The target is a VapC family toxin from a type II toxin-antitoxin system of Rhodobacterales. The site centres on a helix with hydrophobic side chains along its early turns and a cluster of lysines and arginine at and beyond its far end.

Target sequence: MIVVFDTSVLIFLFEKEANGPQDPETGEPLPLCYERVNHLVKELQDTKAKVIIPAPVLAELLLKAGDATQEWLQIIDKTSHITVAPFDMIAALEHSVRMRERGKLAGRDKRNAKFDEQIIAIAAVNRAEVIYSSDGDIKRGAGEGIRVVDLHDMDLPPEAKQGFLFPD

The starting design, our initial lead, is a 69-residue minibinder that meets this site with two helices and the acidic loop between them.

Starting sequence: QIDFSNFTKEDFKSFFKELKNEFVSLYLKYLDNDDDDDDEEEEEFFDIADKYKEQAQEALEYYRKKFLQ

The two are predicted to dock like this:
């Protein structure tokens, strides 16, 4: 199994106290995002799944890391089932075809689509089955071609589940 | 159109090098082009990209079957 993480999910591997995206069902920030992402990474390791970080996602992540850049890179390096995938010529060919299929875009929408479609193109050429993302633009760009799993659909670790006596 | 069946490893290396040399400069022009250029130039780029993607996919398929199992 091959999966891709985008920045909207990957950030929670490093930011324990960051607030989650707004949960559309409750209106509140999604709780326990750090725990959800770390649980997922452990499950993917246990099942020997390959986790791909697209190079553009790594670049965006490290801009957010600032002075923590070396620390965050060391965490990624220590996680043996995580690899960084480049935006190479094959990905650029895929990206070009995908941009044509998006149709006519202009200005900021075109620049945003170019970035999002680079992530999706890397996922496609690496035969990823899932993109983990809470970004609506990634969901829209991937369409029916690659399954996108949102952060709020990711499981809690077992010990965190015991705090919910009446899940519904 | 391209018959890869008799390509050596060196033939594939040369093929991908030539494809990269032709495509990368066109792709970089596309990336740098925001909204001021006409749609005809962009469609020409996309036609070339479609063709090169098909050729690259076919070449990779032959390479994998012949040299990687």
């Amino acid at each position: 199994m091959i999966v891709v993480f985008d920045t909207s999910v990957l950030i929670f591997l490093f930011e324990k106290e960051a607030n989650g995206p707004q949960d559309p069902e409750t209106g509140e920030p999604l709780p326990l995002c750090y725990e959800r992402v770390n649980h997922l990474v452990k499950e993917l390791q246990d099942t020997k799944a390959k986790v791909i970080i697209p190079a553009p996602v790594l670049a965006e992540l490290l801009l957010k890391a600032g002075d923590a850049t070396q620390e965050w890179l060391q965490i990624i390096d220590k996680t043996s089932h995580i690899t960084v995938a480049p935006f190479d010529m094959i990905a650029a060919l895929e990206h070009s075809v995908r941009m044509r299929e998006r149709g006519k875009l202009a200005g900021r929408d075109k620049r945003n689509a170019k970035f999002d479609e680079q992530i999706i193109a890397i996922a496609a050429v690496n035969r990823a089955e899932v993109i983990y993302s809470s970004d609506g633009d990634i969901k829209r760009g991937a369409g029916e071609g690659i399954r996108v799993v949102d952060l709020h659909d990711m499981d809690l670790p077992p010990e965190a589940k015991q705090g919910f006596l009446f899940p519904d | 159109q391209i018959d890869f069946s008799n390509f050596t490893k060196e033939d594939f290396k040369s093929f991908f090098k030539e494809l990269k040399n032709e495509f990368v400069s066109l792709y970089l022009k596309y990336l740098d082009n925001d909204d001021d250029d006409d749609d005809e130039e962009e469609e020409e780029f996309f036609d070339i990209a479609d063709k090169y993607k098909e050729q690259a996919q076919e070449a990779l398929e032959y390479y994998r079957k012949k040299f990687l199992q």

All structures and binding outcomes here come from computation, and none has been measured.

## Design 1: Tyr27Phe

Tyr27, in the binder's first helix, rests against the target's Phe87, Ala92 and His95 and hydrogen-bonds to the histidine. With phenylalanine here, predicted affinity decreases sharply, and no reliable bound arrangement emerges. Only the hydroxyl is removed, which suggests that its hydrogen bond matters. Tyrosine stays.

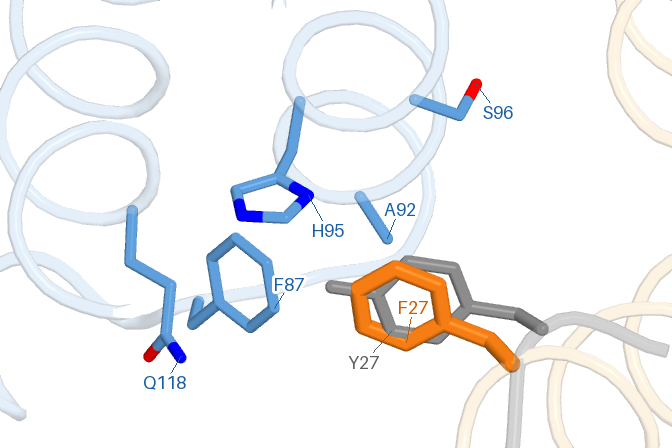
Tyr27Phe near the target's Phe87, Ala92 and His95, with the old side chain gray, the new one orange and target residues blue. Throughout, dashed lines are the polar contacts of just the one model drawn; the text counts only contacts that most of the models share.

## Design 2: Phe45Gln

In the binder's second helix, Phe45 lies against the target's Ser96. Changing it to glutamine is expected to hurt greatly, so the current lead stands. The variant's placement is uncertain, but a flexible, polar amide probably cannot replace the ring's broad packing surface.

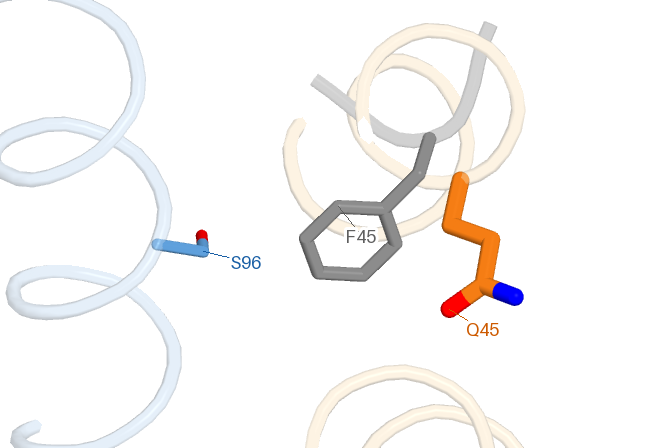
Phe45Gln beside the target's Ser96.

## Design 3: Phe46Asn

The neighbouring Phe46, which touches the target's Ser96, Met99 and Arg100, becomes asparagine. Predicted affinity is far lower, and the mutation is dropped. No dependable complex is available to inspect, though a short polar residue would plausibly leave the methionine and the arginine's hydrocarbon stem uncovered.

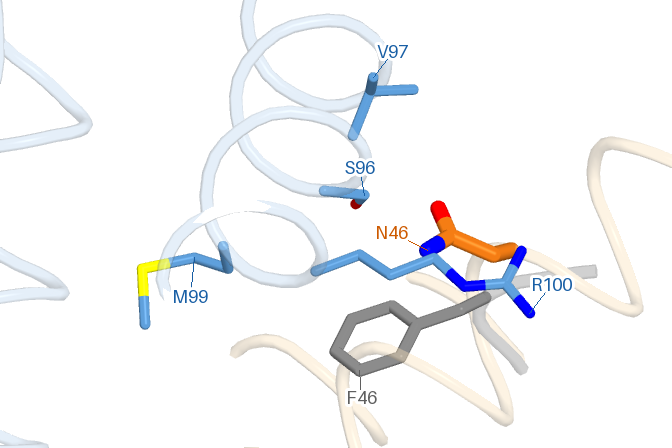
Phe46Asn overlaid on the lead's pose, with the target's Ser96, Met99 and Arg100.

## Design 4: Ala56Glu

Ala56, further along the second helix, only grazes the target's Ile90 and Leu93. The glutamate design is far inferior by the score and has no well-defined binding mode. A larger, charged side chain may not fit beside these hydrophobic residues, so alanine remains.

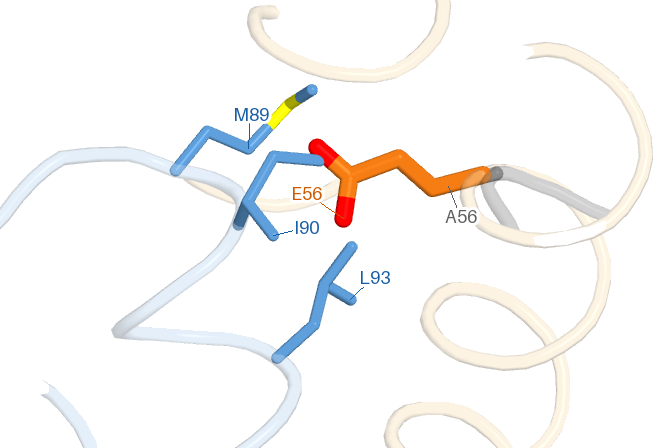
Ala56Glu superimposed on the lead's pose, near the target's Ile90 and Leu93.

## Design 5: Leu31Gly

Leu31, late in the first helix, hydrogen-bonds through its backbone to the target's Lys114. Glycine lowers predicted affinity steeply and is discarded. The new contacts are unresolved. Glycine retains the backbone atoms, but its flexibility may loosen the helix end that positions them.

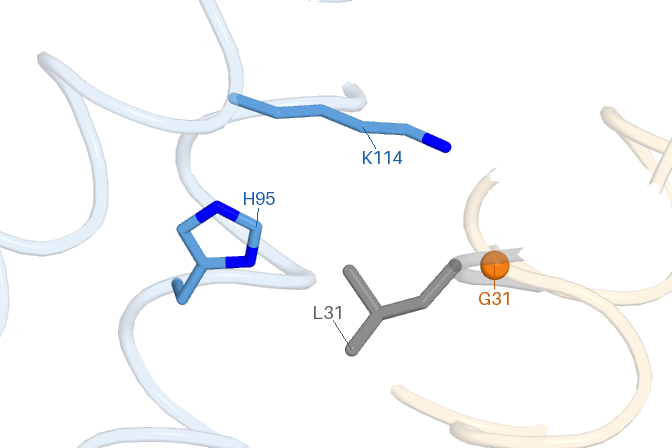
Leu31Gly with the target's His95 and Lys114.

## Design 6: Lys53Ile

Lys53, in the second helix, lies across the target's Leu93 and Val97 and forms a salt bridge with Glu94. Isoleucine is expected to hurt badly, and the binder cannot be placed with confidence. Lysine stays, its advantage probably being a slender hydrocarbon stem combined with a charged tip.

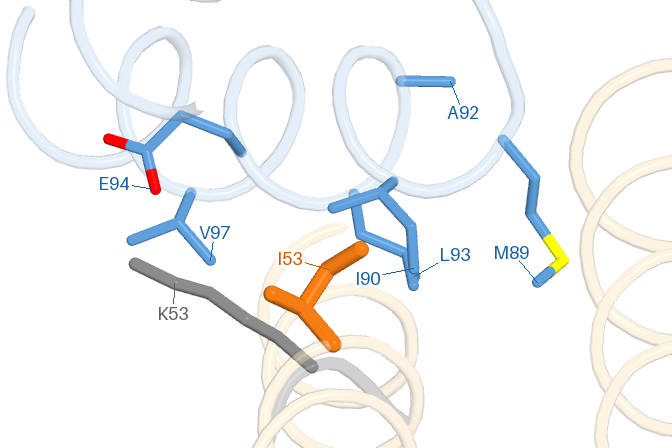
Lys53Ile laid onto the lead's pose, with the target's Leu93, Glu94 and Val97.

## Design 7: Ala49Ser

Ala49 of the second helix lightly brushes the target's Leu93 and Ser96. When it becomes serine, predicted affinity is much lower, leaving the lead unchanged. No trustworthy contacts explain so large an effect. Perhaps the hydroxyl is costly to bury, or serine weakens the helix.

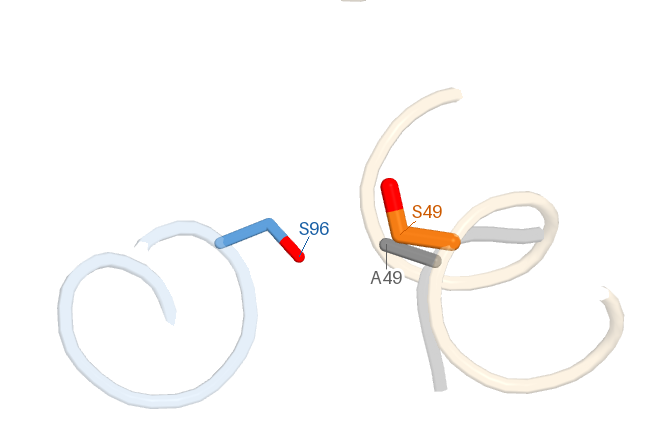
Ala49Ser next to the target's Ser96.

## Design 8: Ala56Phe

This design gives Ala56, at the margin of the target's Ile90 and Leu93, an aromatic ring. Predicted affinity decreases greatly, no convincing complex forms, and alanine is retained. Since charged and hydrophobic replacements both fare poorly, size is the likely constraint.

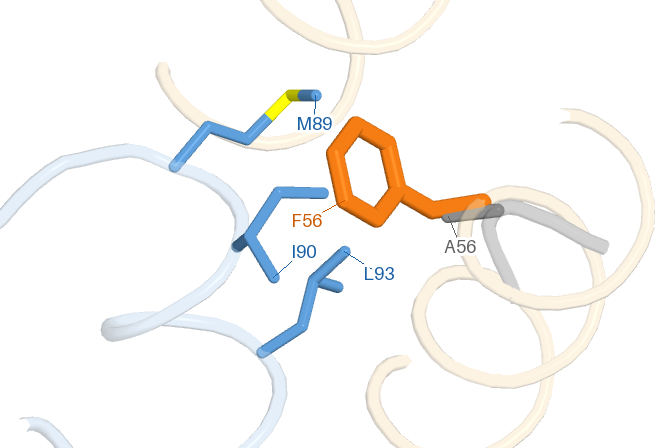
Ala56Phe overlaid on the lead's pose, beside the target's Met89, Ile90 and Leu93.

## Design 9: Lys53Arg

Arginine preserves the charge of Lys53, which contacts the target's Leu93, Glu94 and Val97. The result is far inferior by the score and is set aside. Its binding geometry is unclear, but positive charge alone appears insufficient: the longer side chain and broader tip may fit poorly.

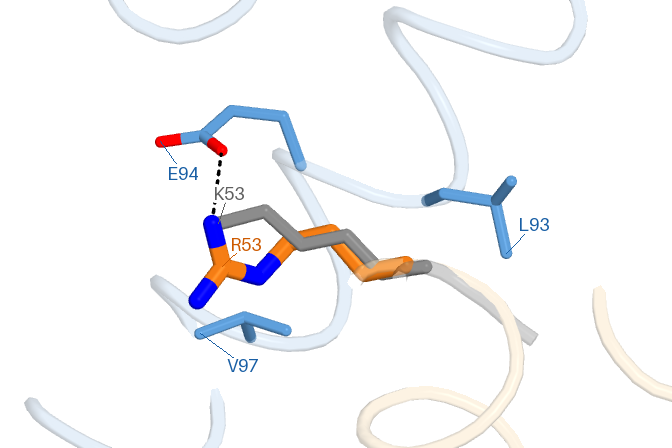
Lys53Arg among the target's Leu93, Glu94 and Val97.

## Design 10: Phe45Asn

Phe45, the binder's ring over the target's Ser96, now becomes asparagine. Predicted affinity falls a long way, with no settled placement, so phenylalanine stays. Both amides tried here point to a need for hydrophobic bulk, whether for the interface or for the binder's own fold.

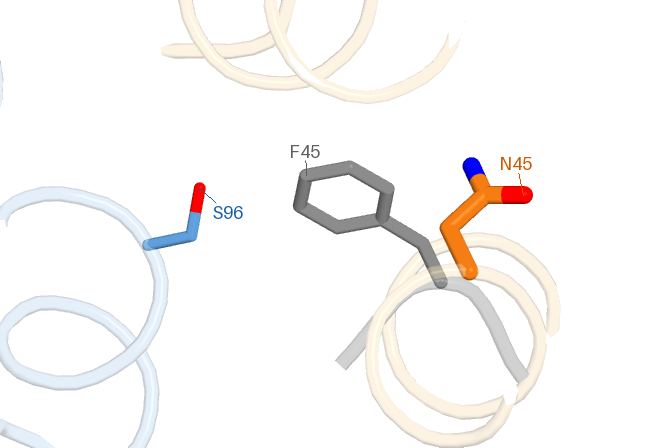
Phe45Asn superimposed on the lead's pose, by the target's Ser96.

## Design 11: Gln57Phe

Gln57, in the second helix, makes no lasting contact with the target. With phenylalanine, predicted affinity increases, and this design becomes the current lead. The ring settles against the target's Ile90, probably helping by covering hydrophobic surface. Far from the mutation, the binder's Asp34 also gains a hydrogen bond between its backbone and that of the target's Gly107.

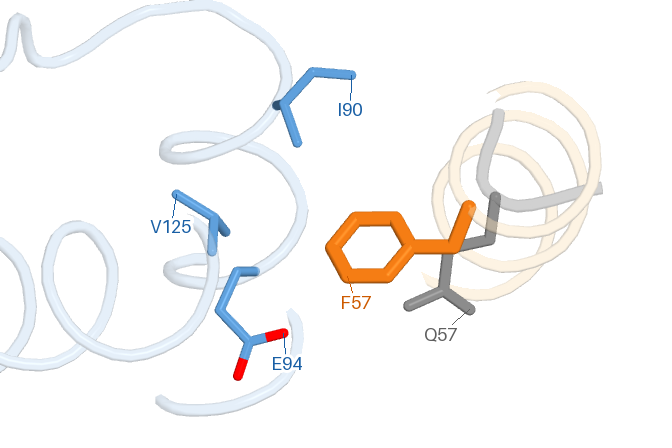
Gln57Phe with the target's Ile90, Glu94 and Val125.

## Design 12: Asp50Glu

Asp50, in the second helix, forms a salt bridge with the target's Arg100. Lengthening it to glutamate is expected to help, and Glu50 joins Phe57 in the current lead. The same salt bridge persists, so the contacts do not explain the gain. Glutamate's extra methylene may offer slightly more nonpolar surface.

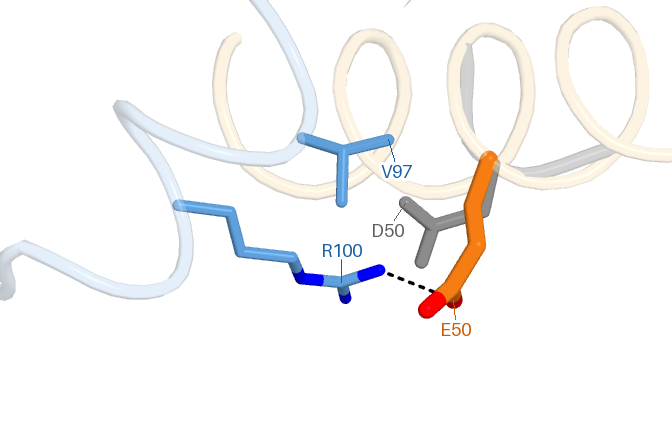
Asp50Glu near the target's Val97 and Arg100.

## Design 13: Glu43Asp

Glu43, early in the second helix, also pairs with the target's Arg100. Shortening it to aspartate leaves predicted affinity about the same, and the current lead keeps glutamate. Asp43 pairs with the target's Lys104 instead, so one salt bridge seems to compensate for the other.

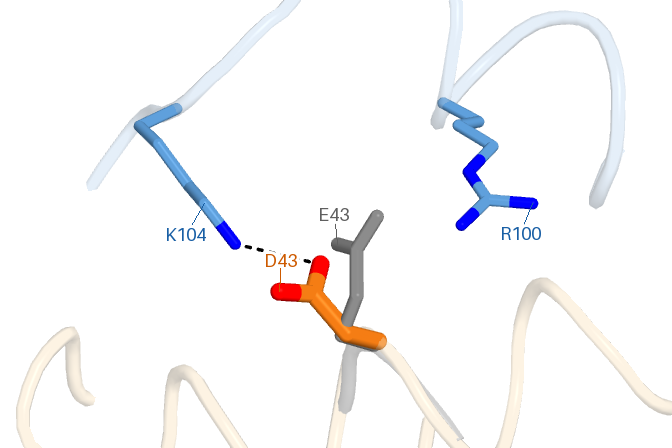
Glu43Asp with the target's Arg100 and Lys104.

## Design 14: Leu31Phe

Phenylalanine replaces Leu31, whose backbone bonds to the target's Lys114. Predicted affinity is lower, and leucine is kept.

The ring reaches the target's His95, Ser96, Met99 and Lys114, while the binder's Phe16 meets the target's Ile90 and its Asp32 pairs with Lys114. However, backbone hydrogen bonds disappear between binder residues 30 and 31 and Lys114, and between the binder's Asn33 and the target's Lys110. Tyr30 also stops packing against Lys114. These losses apparently outweigh the added contacts.

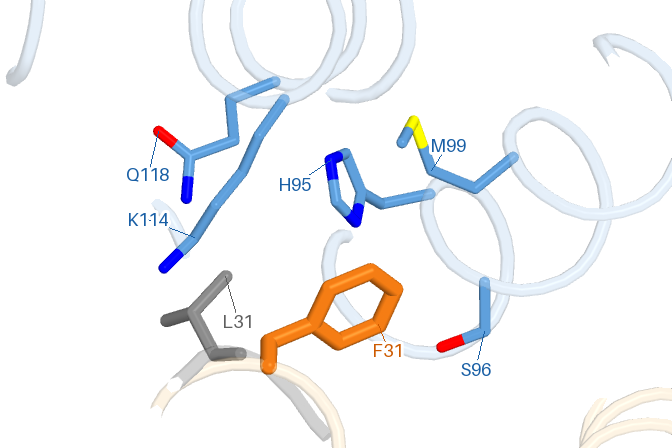
Leu31Phe among the target's His95, Ser96, Met99 and Lys114.

## Design 15: Lys53Leu

In the current lead, Lys53 runs along the target's Leu93, Glu94 and Val97, pairing with the glutamate. Leucine is expected to hurt severely and is not adopted. Although this complex cannot be modelled reliably, the isoleucine, arginine and leucine results together suggest that lysine's shape and charge both count.

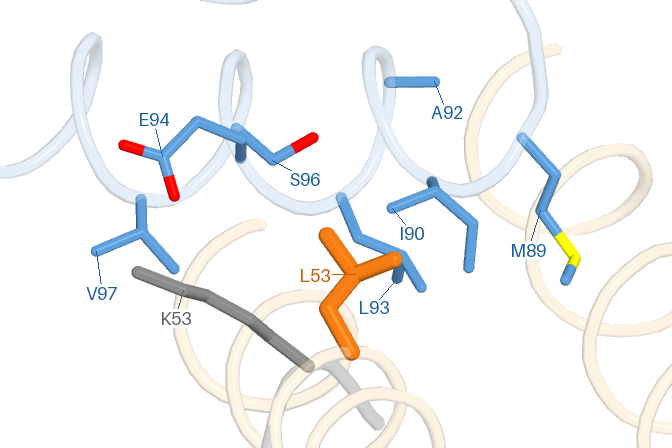
Lys53Leu laid onto the lead's pose, near the target's Leu93, Glu94 and Val97.

## Design 16: Glu50Val

Valine removes the charge with which the binder's Glu50 engages the target's Arg100. Predicted affinity is essentially unchanged, so Glu50 carries forward. Valine only skims the target's Val97 and Arg100. This salt bridge therefore looks dispensable, perhaps because the binder's Glu43 and Asp47 can still pair with the arginine.

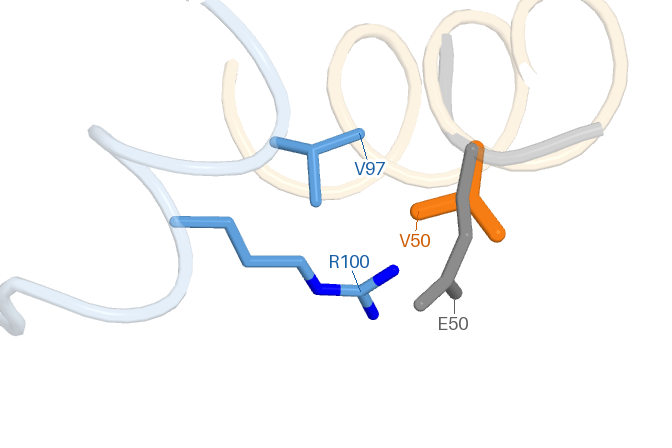
Glu50Val beside the target's Val97 and Arg100.

## Design 17: Asp34Leu

Asp34, in the binder's loop, leans on the target's Arg111, forms salt bridges with Arg111 and Lys114, and shares a backbone hydrogen bond with Gly107. The leucine design is inferior by the score and is not kept. Leucine still touches Arg111, but those polar contacts vanish, as does the bond from the binder's Asn33 backbone to the target's Lys110. The carboxylate likely holds the loop against this basic patch.

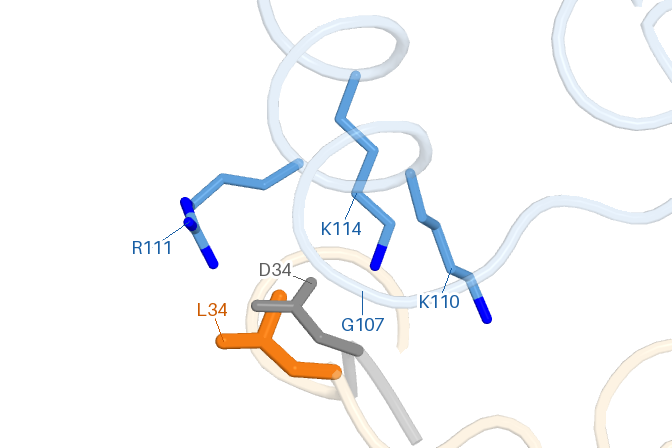
Asp34Leu with the target's Gly107, Lys110, Arg111 and Lys114.

## The final design

Design 12, carrying Gln57Phe and Asp50Glu, is the best overall. Its predicted affinity is far higher than that of the starting design, and its interface is modelled with confidence.

Final sequence: QIDFSNFTKEDFKSFFKELKNEFVSLYLKYLDNDDDDDDEEEEEFFDIAEKYKEQAFEALEYYRKKFLQ

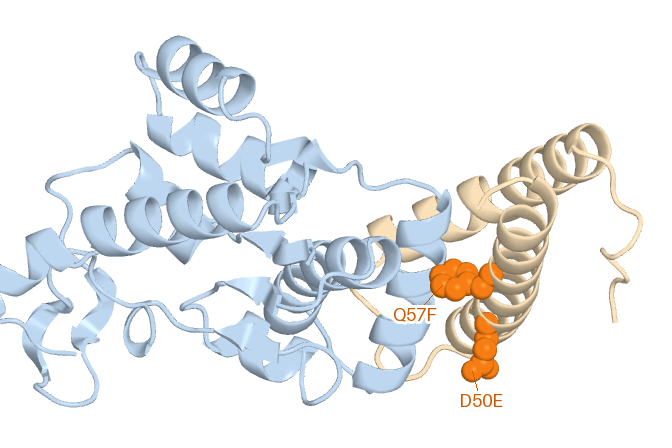
The final complex, with the target pale blue, the binder pale orange and the side chains from Asp50Glu and Gln57Phe as orange spheres.

## What this target wants

Along the target's helix, the predictions favor aromatic side chains on the binder: Tyr27 with its hydroxyl at His95, Phe45 and Phe46 around Ser96, and Phe57 on Ile90. They also favor lysine specifically at position 53, facing the target's Glu94. The binder's Leu19, Lys20, Phe23, Tyr30 and Leu60 add packing, though their importance is untested.

At the target's basic patch, the predictions favor keeping the binder's Leu31 and an acidic Asp34, along with the backbone hydrogen bonds to Gly107, Lys110 and Lys114. There is more freedom near the target's Arg100: binder position 43 accepts either acid, and position 50 does about as well with valine as with glutamate, which is preferred to aspartate.

The changes to avoid, by these predictions, are removing the Tyr27 hydroxyl, putting polar amides at 45 or 46, replacing Lys53, enlarging Ala49 or Ala56, placing glycine or phenylalanine at 31, and trading the charge of Asp34 for a hydrophobic side chain.